# Fitting an antibody to a mycobacterial FCD domain

A tryptophan sits on one helix of this FCD domain protein from Mycobacterium, within reach of both chains of our starting antibody fragment. Around it, the site mixes small alanines and threonines with charged side chains, many of them acidic.

Target sequence: MLPLTRQDIHDIFWLQATIATELAATATDLITDAEIDELEHLNEELAAAVGSGDTEAIASAEFAFHRVFNQASGRIKLAFFLLHAARYMPALVYAADPDWGAAAVANHRQLISALRSRDKAAVLEHTTWQFTDGAERLIQKLERTGIWR

Starting antibody: VH: EVQLQESGPSLVKPSQTLSLTCSVTGDIVYFVKISWIRKFPGNKLEYMGYIMLRDFKRYHPSLKSRISITRDTSKNQYYLQLNSVTTEDTATYYCARNQLEYWGQGTSVTVSS VL: DIVLTQSPATLSVTPGDSVSLSCRASQSTDVPLHWYQQKSHESPRLLIKYTSELASGIPSRFSGSGSGTDFTLSINSVETEDFGMYFCQQGDSTPRTFGGGTKLEIK

Every structure and outcome here reflects how a predictive model sees the interface, and none is a laboratory measurement. Antibody residues carry H: for the heavy chain or L: for the light chain, numbered sequentially along each. Target residues have no prefix. A script chooses the edits and applies them to the best design so far, called the baseline.

## 1. Can tyrosine stand in for an arginine?

The edit is R to Y at position H:58, in CDR-H2, where arginine forms a salt bridge with target D119. Predicted binding stays about the same, and the edit is not kept. Tyrosine finds no lasting partner, but H:R54 gains a hydrogen bond to T21, which may offset the loss.

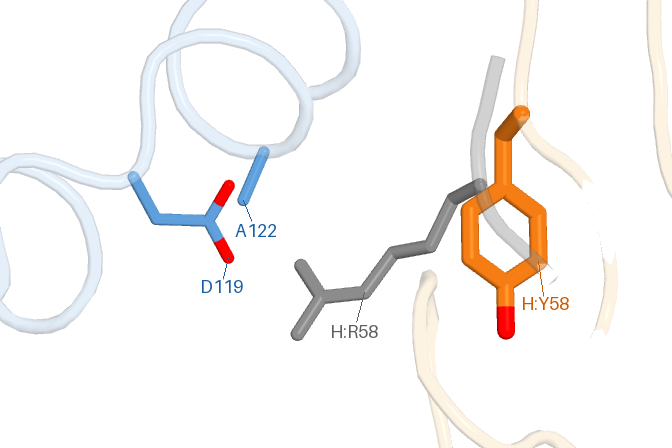
R to Y at position H:58, with the old side chain gray, the new one orange, and target D119 and A122 blue. The close-ups each come from a single predicted structure, whose polar contacts are dashed; some don't hold up in repeat predictions, and the text doesn't count them.

## 2. What does a positive charge do beside E125?

This trial changes M to R at position H:52, whose methionine rests against L124, E125 and T128. The variant is much less likely to bind, by the model, which cannot place it reliably. Despite the nearby glutamate, this spot may be too enclosed for a large charged group.

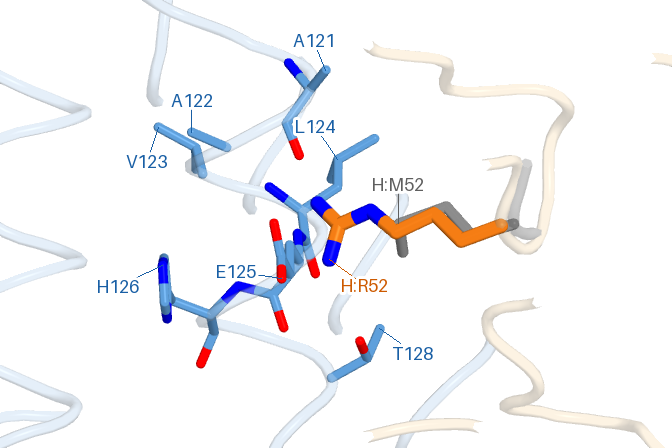
M to R at position H:52, overlaid on the baseline pose near target L124, E125 and T128.

## 3. What if the heavy loops carry different charges?

The edits are R to E at position H:58, N to R at position H:98, and Y to L at position H:102. The original residues respectively pair with D119, lie against T132 and graze E136.

The combination underperforms badly in silico, leaving no dependable structure. Glutamate could repel D119 and arginine could crowd T132, but neither effect is isolated.

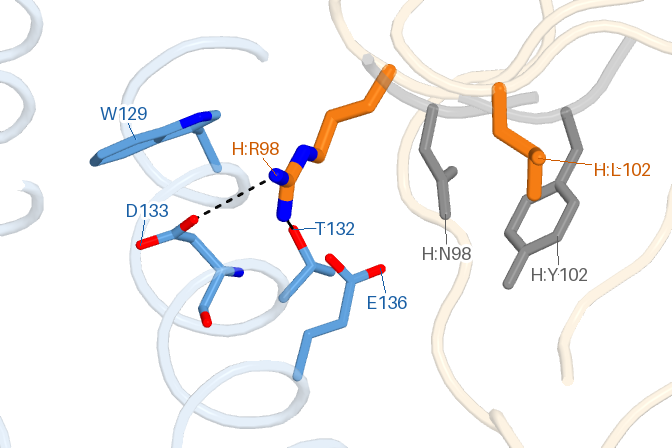
N to R at position H:98 and Y to L at position H:102, near target W129, T132, D133 and E136.

## 4. Does a polar side chain suit CDR-H1?

Here the edit is V to Q at position H:29, where valine has no consistent target contact. The model rates binding as essentially unchanged, so valine stays. Glutamine finds no partner either. Elsewhere, L:D30 meets R109 while some heavy-chain contacts lapse, including the hydrogen bond from H:Q99 to T132.

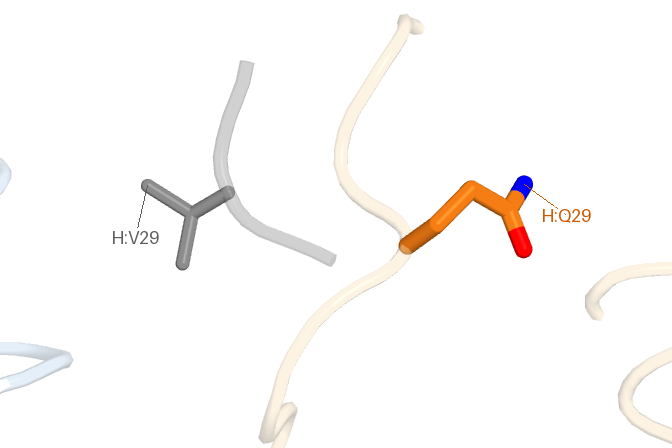
V to Q at position H:29, with the old binder overlaid on the new pose and no target residue close enough to draw.

## 5. What comes of trimming a leucine and removing polar groups?

This trial combines L to A at position H:53, E to L at position H:101, and Y to F at position L:50. H:L53 touches T21, and H:E101 sits near the similarly charged E136. L:Y50 covers A103 and A106 and hydrogen-bonds to W129, the tryptophan both chains reach.

The result is expected to be a far weaker binder, and its position is uncertain. Losing the tyrosine hydroxyl or the leucine's bulk may outweigh any relief from charge repulsion.

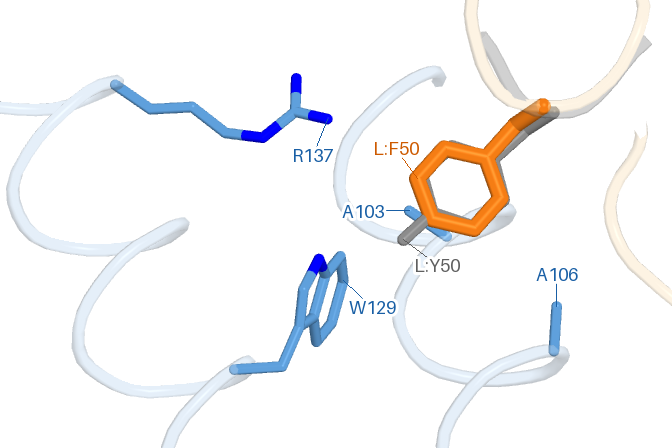
Y to F at position L:50, among target A103, A106, W129 and R137.

## 6. How do a methionine and two glutamates fare?

The edits are F to M at position H:31, D to E at position L:30, and K to E at position L:49. H:F31 contacts A17 and T132, and L:D30 brushes R109. The framework residue L:K49 forms a salt bridge with D133, though it also lies near R137.

Together they are predicted to weaken binding sharply, and no clear arrangement emerges. Removing the aromatic ring and facing D133 with another acid are both plausible causes.

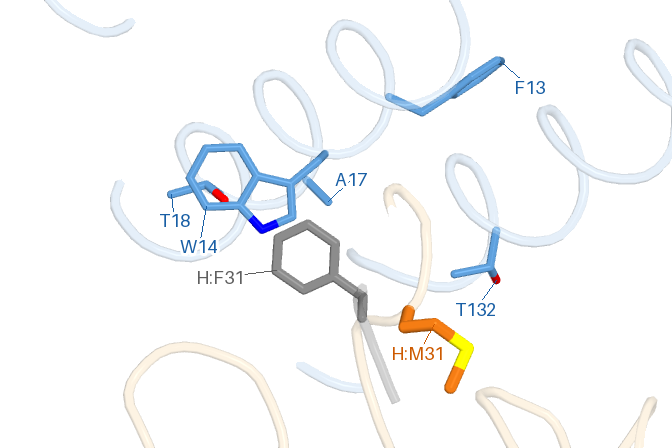
F to M at position H:31, near target F13, W14, A17 and T132.

## 7. Can proline replace a salt-bridging lysine?

The edit is K to P at position H:33, in CDR-H1, where lysine pairs with E125. This design outperforms the start in silico and becomes the baseline.

Proline settles against T132, and nearby contacts rearrange. H:I28 moves from target H10 to I139, H:Y30 leaves W14 to hydrogen-bond with H10, and H:F31 also reaches H10. Because proline restricts the backbone, it may favor a loop shape that suits these helices. E125, meanwhile, still has L:R96 as a partner.

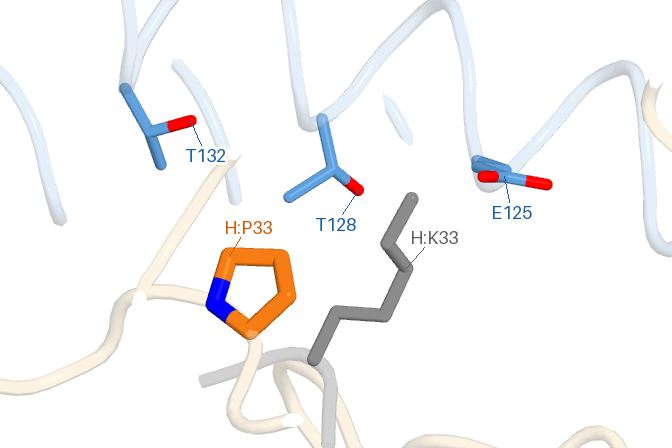
K to P at position H:33, beside target E125, T128 and T132.

## 8. What follows a charge reversal next to D99?

This trial makes E to K at position L:53, R to F at position H:58, and D to S at position L:92. L:E53 lies against the acidic D99 while pairing with R137. H:R58 now rests on A121, and L:D92 skims Q110.

The variant is expected to be a weaker binder. Lysine forms a salt bridge with D99, while phenylalanine only grazes E125 and serine only grazes Q110. The antibody shifts, separating H:F31 from T132 and breaking H:Y30's hydrogen bond to H10. The new charge pair may not repay those losses and the missing R137 bridge.

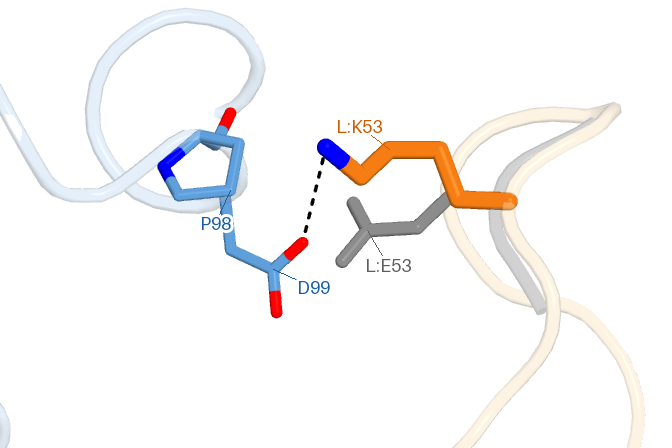
E to K at position L:53, near target P98 and D99, with the old binder overlaid on the new pose.

## 9. Does it matter which loop carries a phenylalanine?

The edits are F to I at position H:31, R to F at position H:54, and K to T at position H:57. H:F31 now nestles among H10, F13, W14, A17 and T132. H:R54 just reaches T18, and H:K57 has no regular partner.

By the model, binding becomes far less likely, with no trustworthy placement. Isoleucine probably cannot fill the ring's space, although the other edits may contribute.

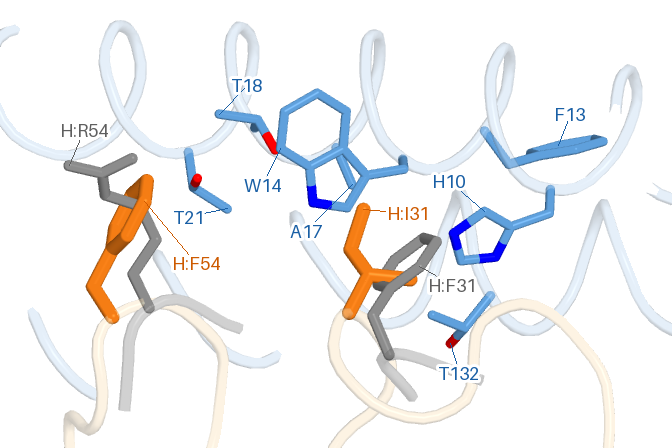
F to I at position H:31 and R to F at position H:54, overlaid on the baseline pose near target H10, W14, A17 and T18.

## 10. Can CDR-H2 give up a positive charge as CDR-H3 gains one?

R to F at position H:54 now comes with L to V at position H:53 and E to K at position H:101. The arginine brushes T18, the leucine touches A17, and the glutamate makes no stable contact.

This set underperforms the baseline by a wide margin in silico. Without a reliable structure, contacts cannot explain why, though the edit shared with trial 9 is a suspect.

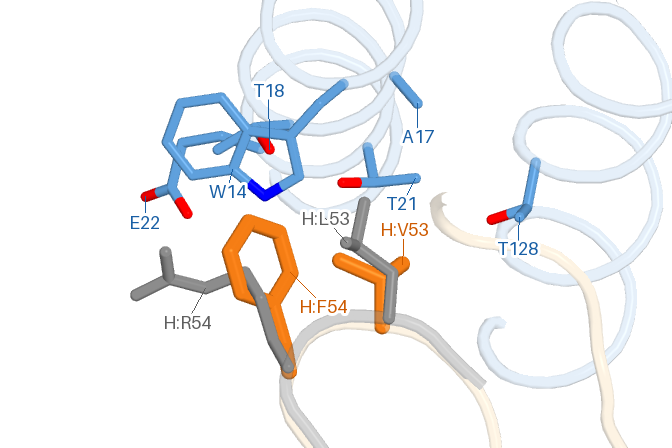
R to F at position H:54 and L to V at position H:53, overlaid on the baseline pose near target A17, T18, T21 and E22.

## 11. What does phenylalanine at H:54 do alone?

The only edit is R to F at position H:54, replacing the arginine at the edge of T18. That suffices to weaken predicted binding greatly.

The ring lies against T18 and T21, but H:I28 loses I139 and H:Y30 trades H10 for W14, reversing some of trial 7's rearrangement. The cost may come from that disturbance or from removing a positive charge near the acidic E22.

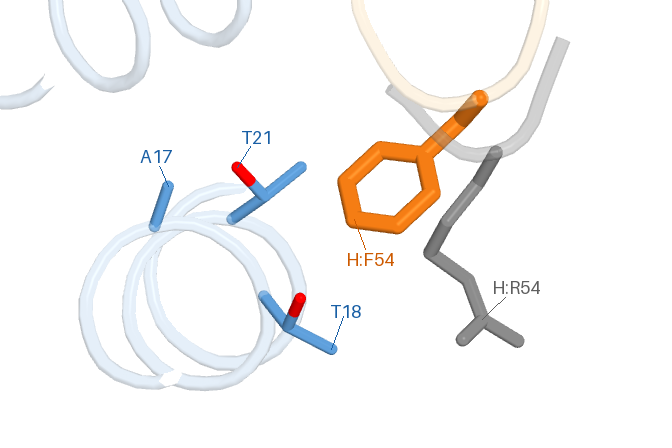
R to F at position H:54, beside target A17, T18 and T21.

## 12. How does a more hydrophobic CDR-L1 fare?

The edits are T to V at position L:29, V to I at position L:31, and P to V at position L:32. Of the originals, only proline consistently touches the target, at Q110. The new design is expected to be a much stronger binder, and all three edits enter the baseline.

L:I31 reaches A102 and A106, L:V32 lightly meets A106 and Q110, and L:V29 remains unengaged. L:D30 gains a salt bridge with R109, and H:R54 a hydrogen bond to T21. Alanines leave room on a helix for a longer nonpolar side chain, and removing proline may help the loop approach, but no single edit can take the credit.

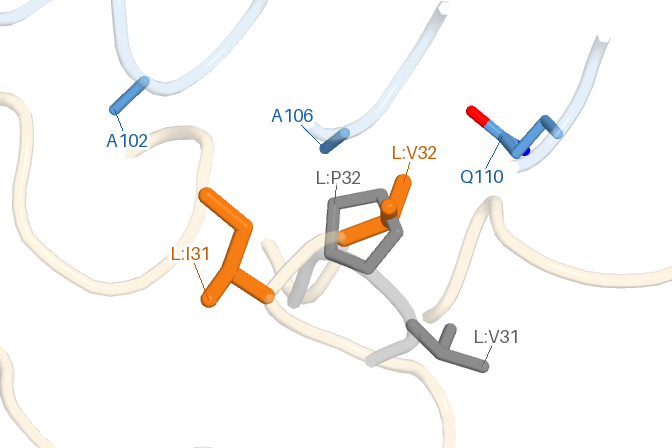
V to I at position L:31 and P to V at position L:32, near target A102, A106 and Q110, with the old binder overlaid on the new pose.

## 13. What do two asparagines and a lysine change?

This trial makes V to N at position H:32, D to N at position L:92, and R to K at position L:96. The originals respectively touch T132, form a backbone hydrogen bond with Q110, and pair with E125.

The variant performs about equally in silico and is not adopted. All those interactions survive, probably because asparagine is fairly compact, backbone bonds tolerate side-chain swaps, and lysine preserves the charge.

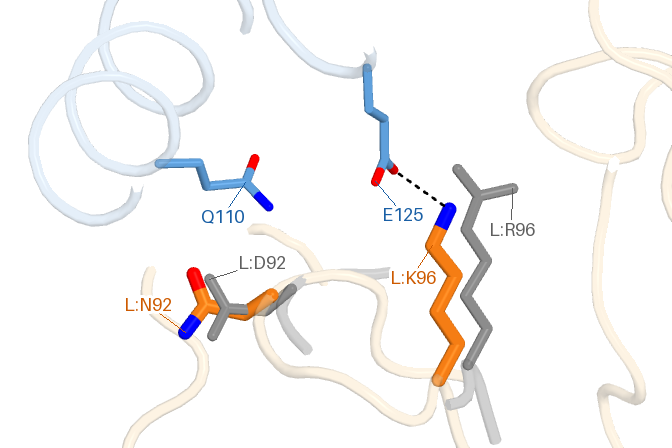
D to N at position L:92 and R to K at position L:96, with target Q110 and E125.

## 14. Does side-chain length matter at H:53?

The edit is L to V at position H:53, where leucine leans on A17. The model finds binding about as likely as before, so the baseline stands. Valine contacts L124 and T128 instead, apparently exchanging one small packing surface for another.

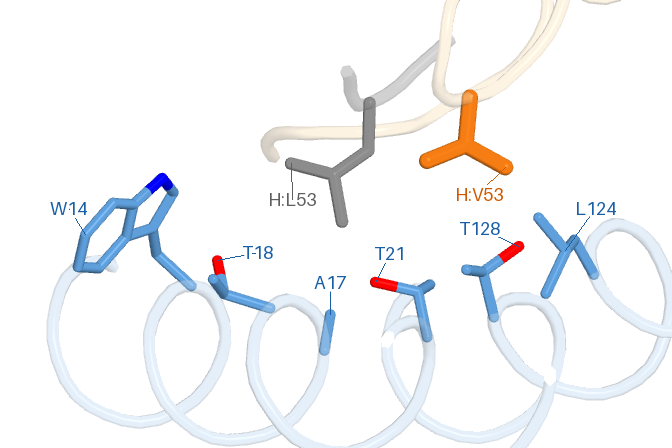
L to V at position H:53, among target A17, T21, L124 and T128.

## 15. Can the heavy chain's aromatic rings be rearranged?

The edits are F to I at position H:31, R to F at position H:54, and F to Y at position H:56. H:F31 sits among H10, F13, W14, A17 and T132. H:R54 now hydrogen-bonds to T21 and pairs with E22, while H:F56 touches A121.

These edits are predicted to weaken binding. Isoleucine retains only W14, the new phenylalanine meets T18 and T21, and tyrosine lies on L124. H:I28 also loses R6, I139 and W148. Reduced CDR-H1 packing and the arginine's lost polar bonds are the likely costs.

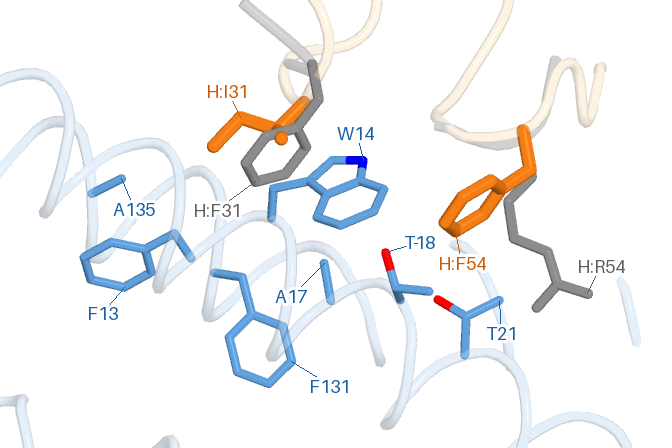
F to I at position H:31 and R to F at position H:54, near target F13, W14, A17, T18 and T21.

## What this target wants

The best design comes from trial 12 and far outperforms the start in silico. It carries K to P at position H:33, T to V at position L:29, V to I at position L:31, and P to V at position L:32.

Final antibody: VH: EVQLQESGPSLVKPSQTLSLTCSVTGDIVYFVPISWIRKFPGNKLEYMGYIMLRDFKRYHPSLKSRISITRDTSKNQYYLQLNSVTTEDTATYYCARNQLEYWGQGTSVTVSS VL: DIVLTQSPATLSVTPGDSVSLSCRASQSVDIVLHWYQQKSHESPRLLIKYTSELASGIPSRFSGSGSGTDFTLSINSVETEDFGMYFCQQGDSTPRTFGGGTKLEIK

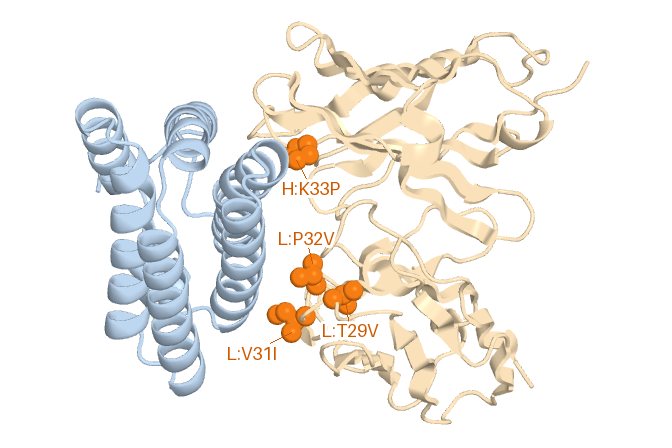
The final complex, with the target pale blue, the binder pale orange, and side chains that differ from the start as orange spheres.

The predictions favor nonpolar packing from both chains. On the heavy side, that means an aromatic ring at H:31 among H10, F13, W14 and A17, branched side chains at H:28 and H:29 against I9 and I139, and proline at H:33 beside T132. On the light side, they favor a hydrophobic CDR-L1 with L:I31 over A102 and A106.

Polar partners complete the modelled interface. H:R54 engages T21 and E22, H:N98 bonds to T132, L:Y50 bonds to W129, and L:D30 pairs with R109. Either arginine or lysine at L:96 serves E125.

The model tolerates valine at H:53 and, in the starting design, glutamine at H:29 or tyrosine at H:58. The clearest things to avoid are arginine at H:52 and phenylalanine at H:54. Replacing H:F31 or reversing the charge at L:49 or L:53 also looks unfavorable, though that evidence comes only from combined edits.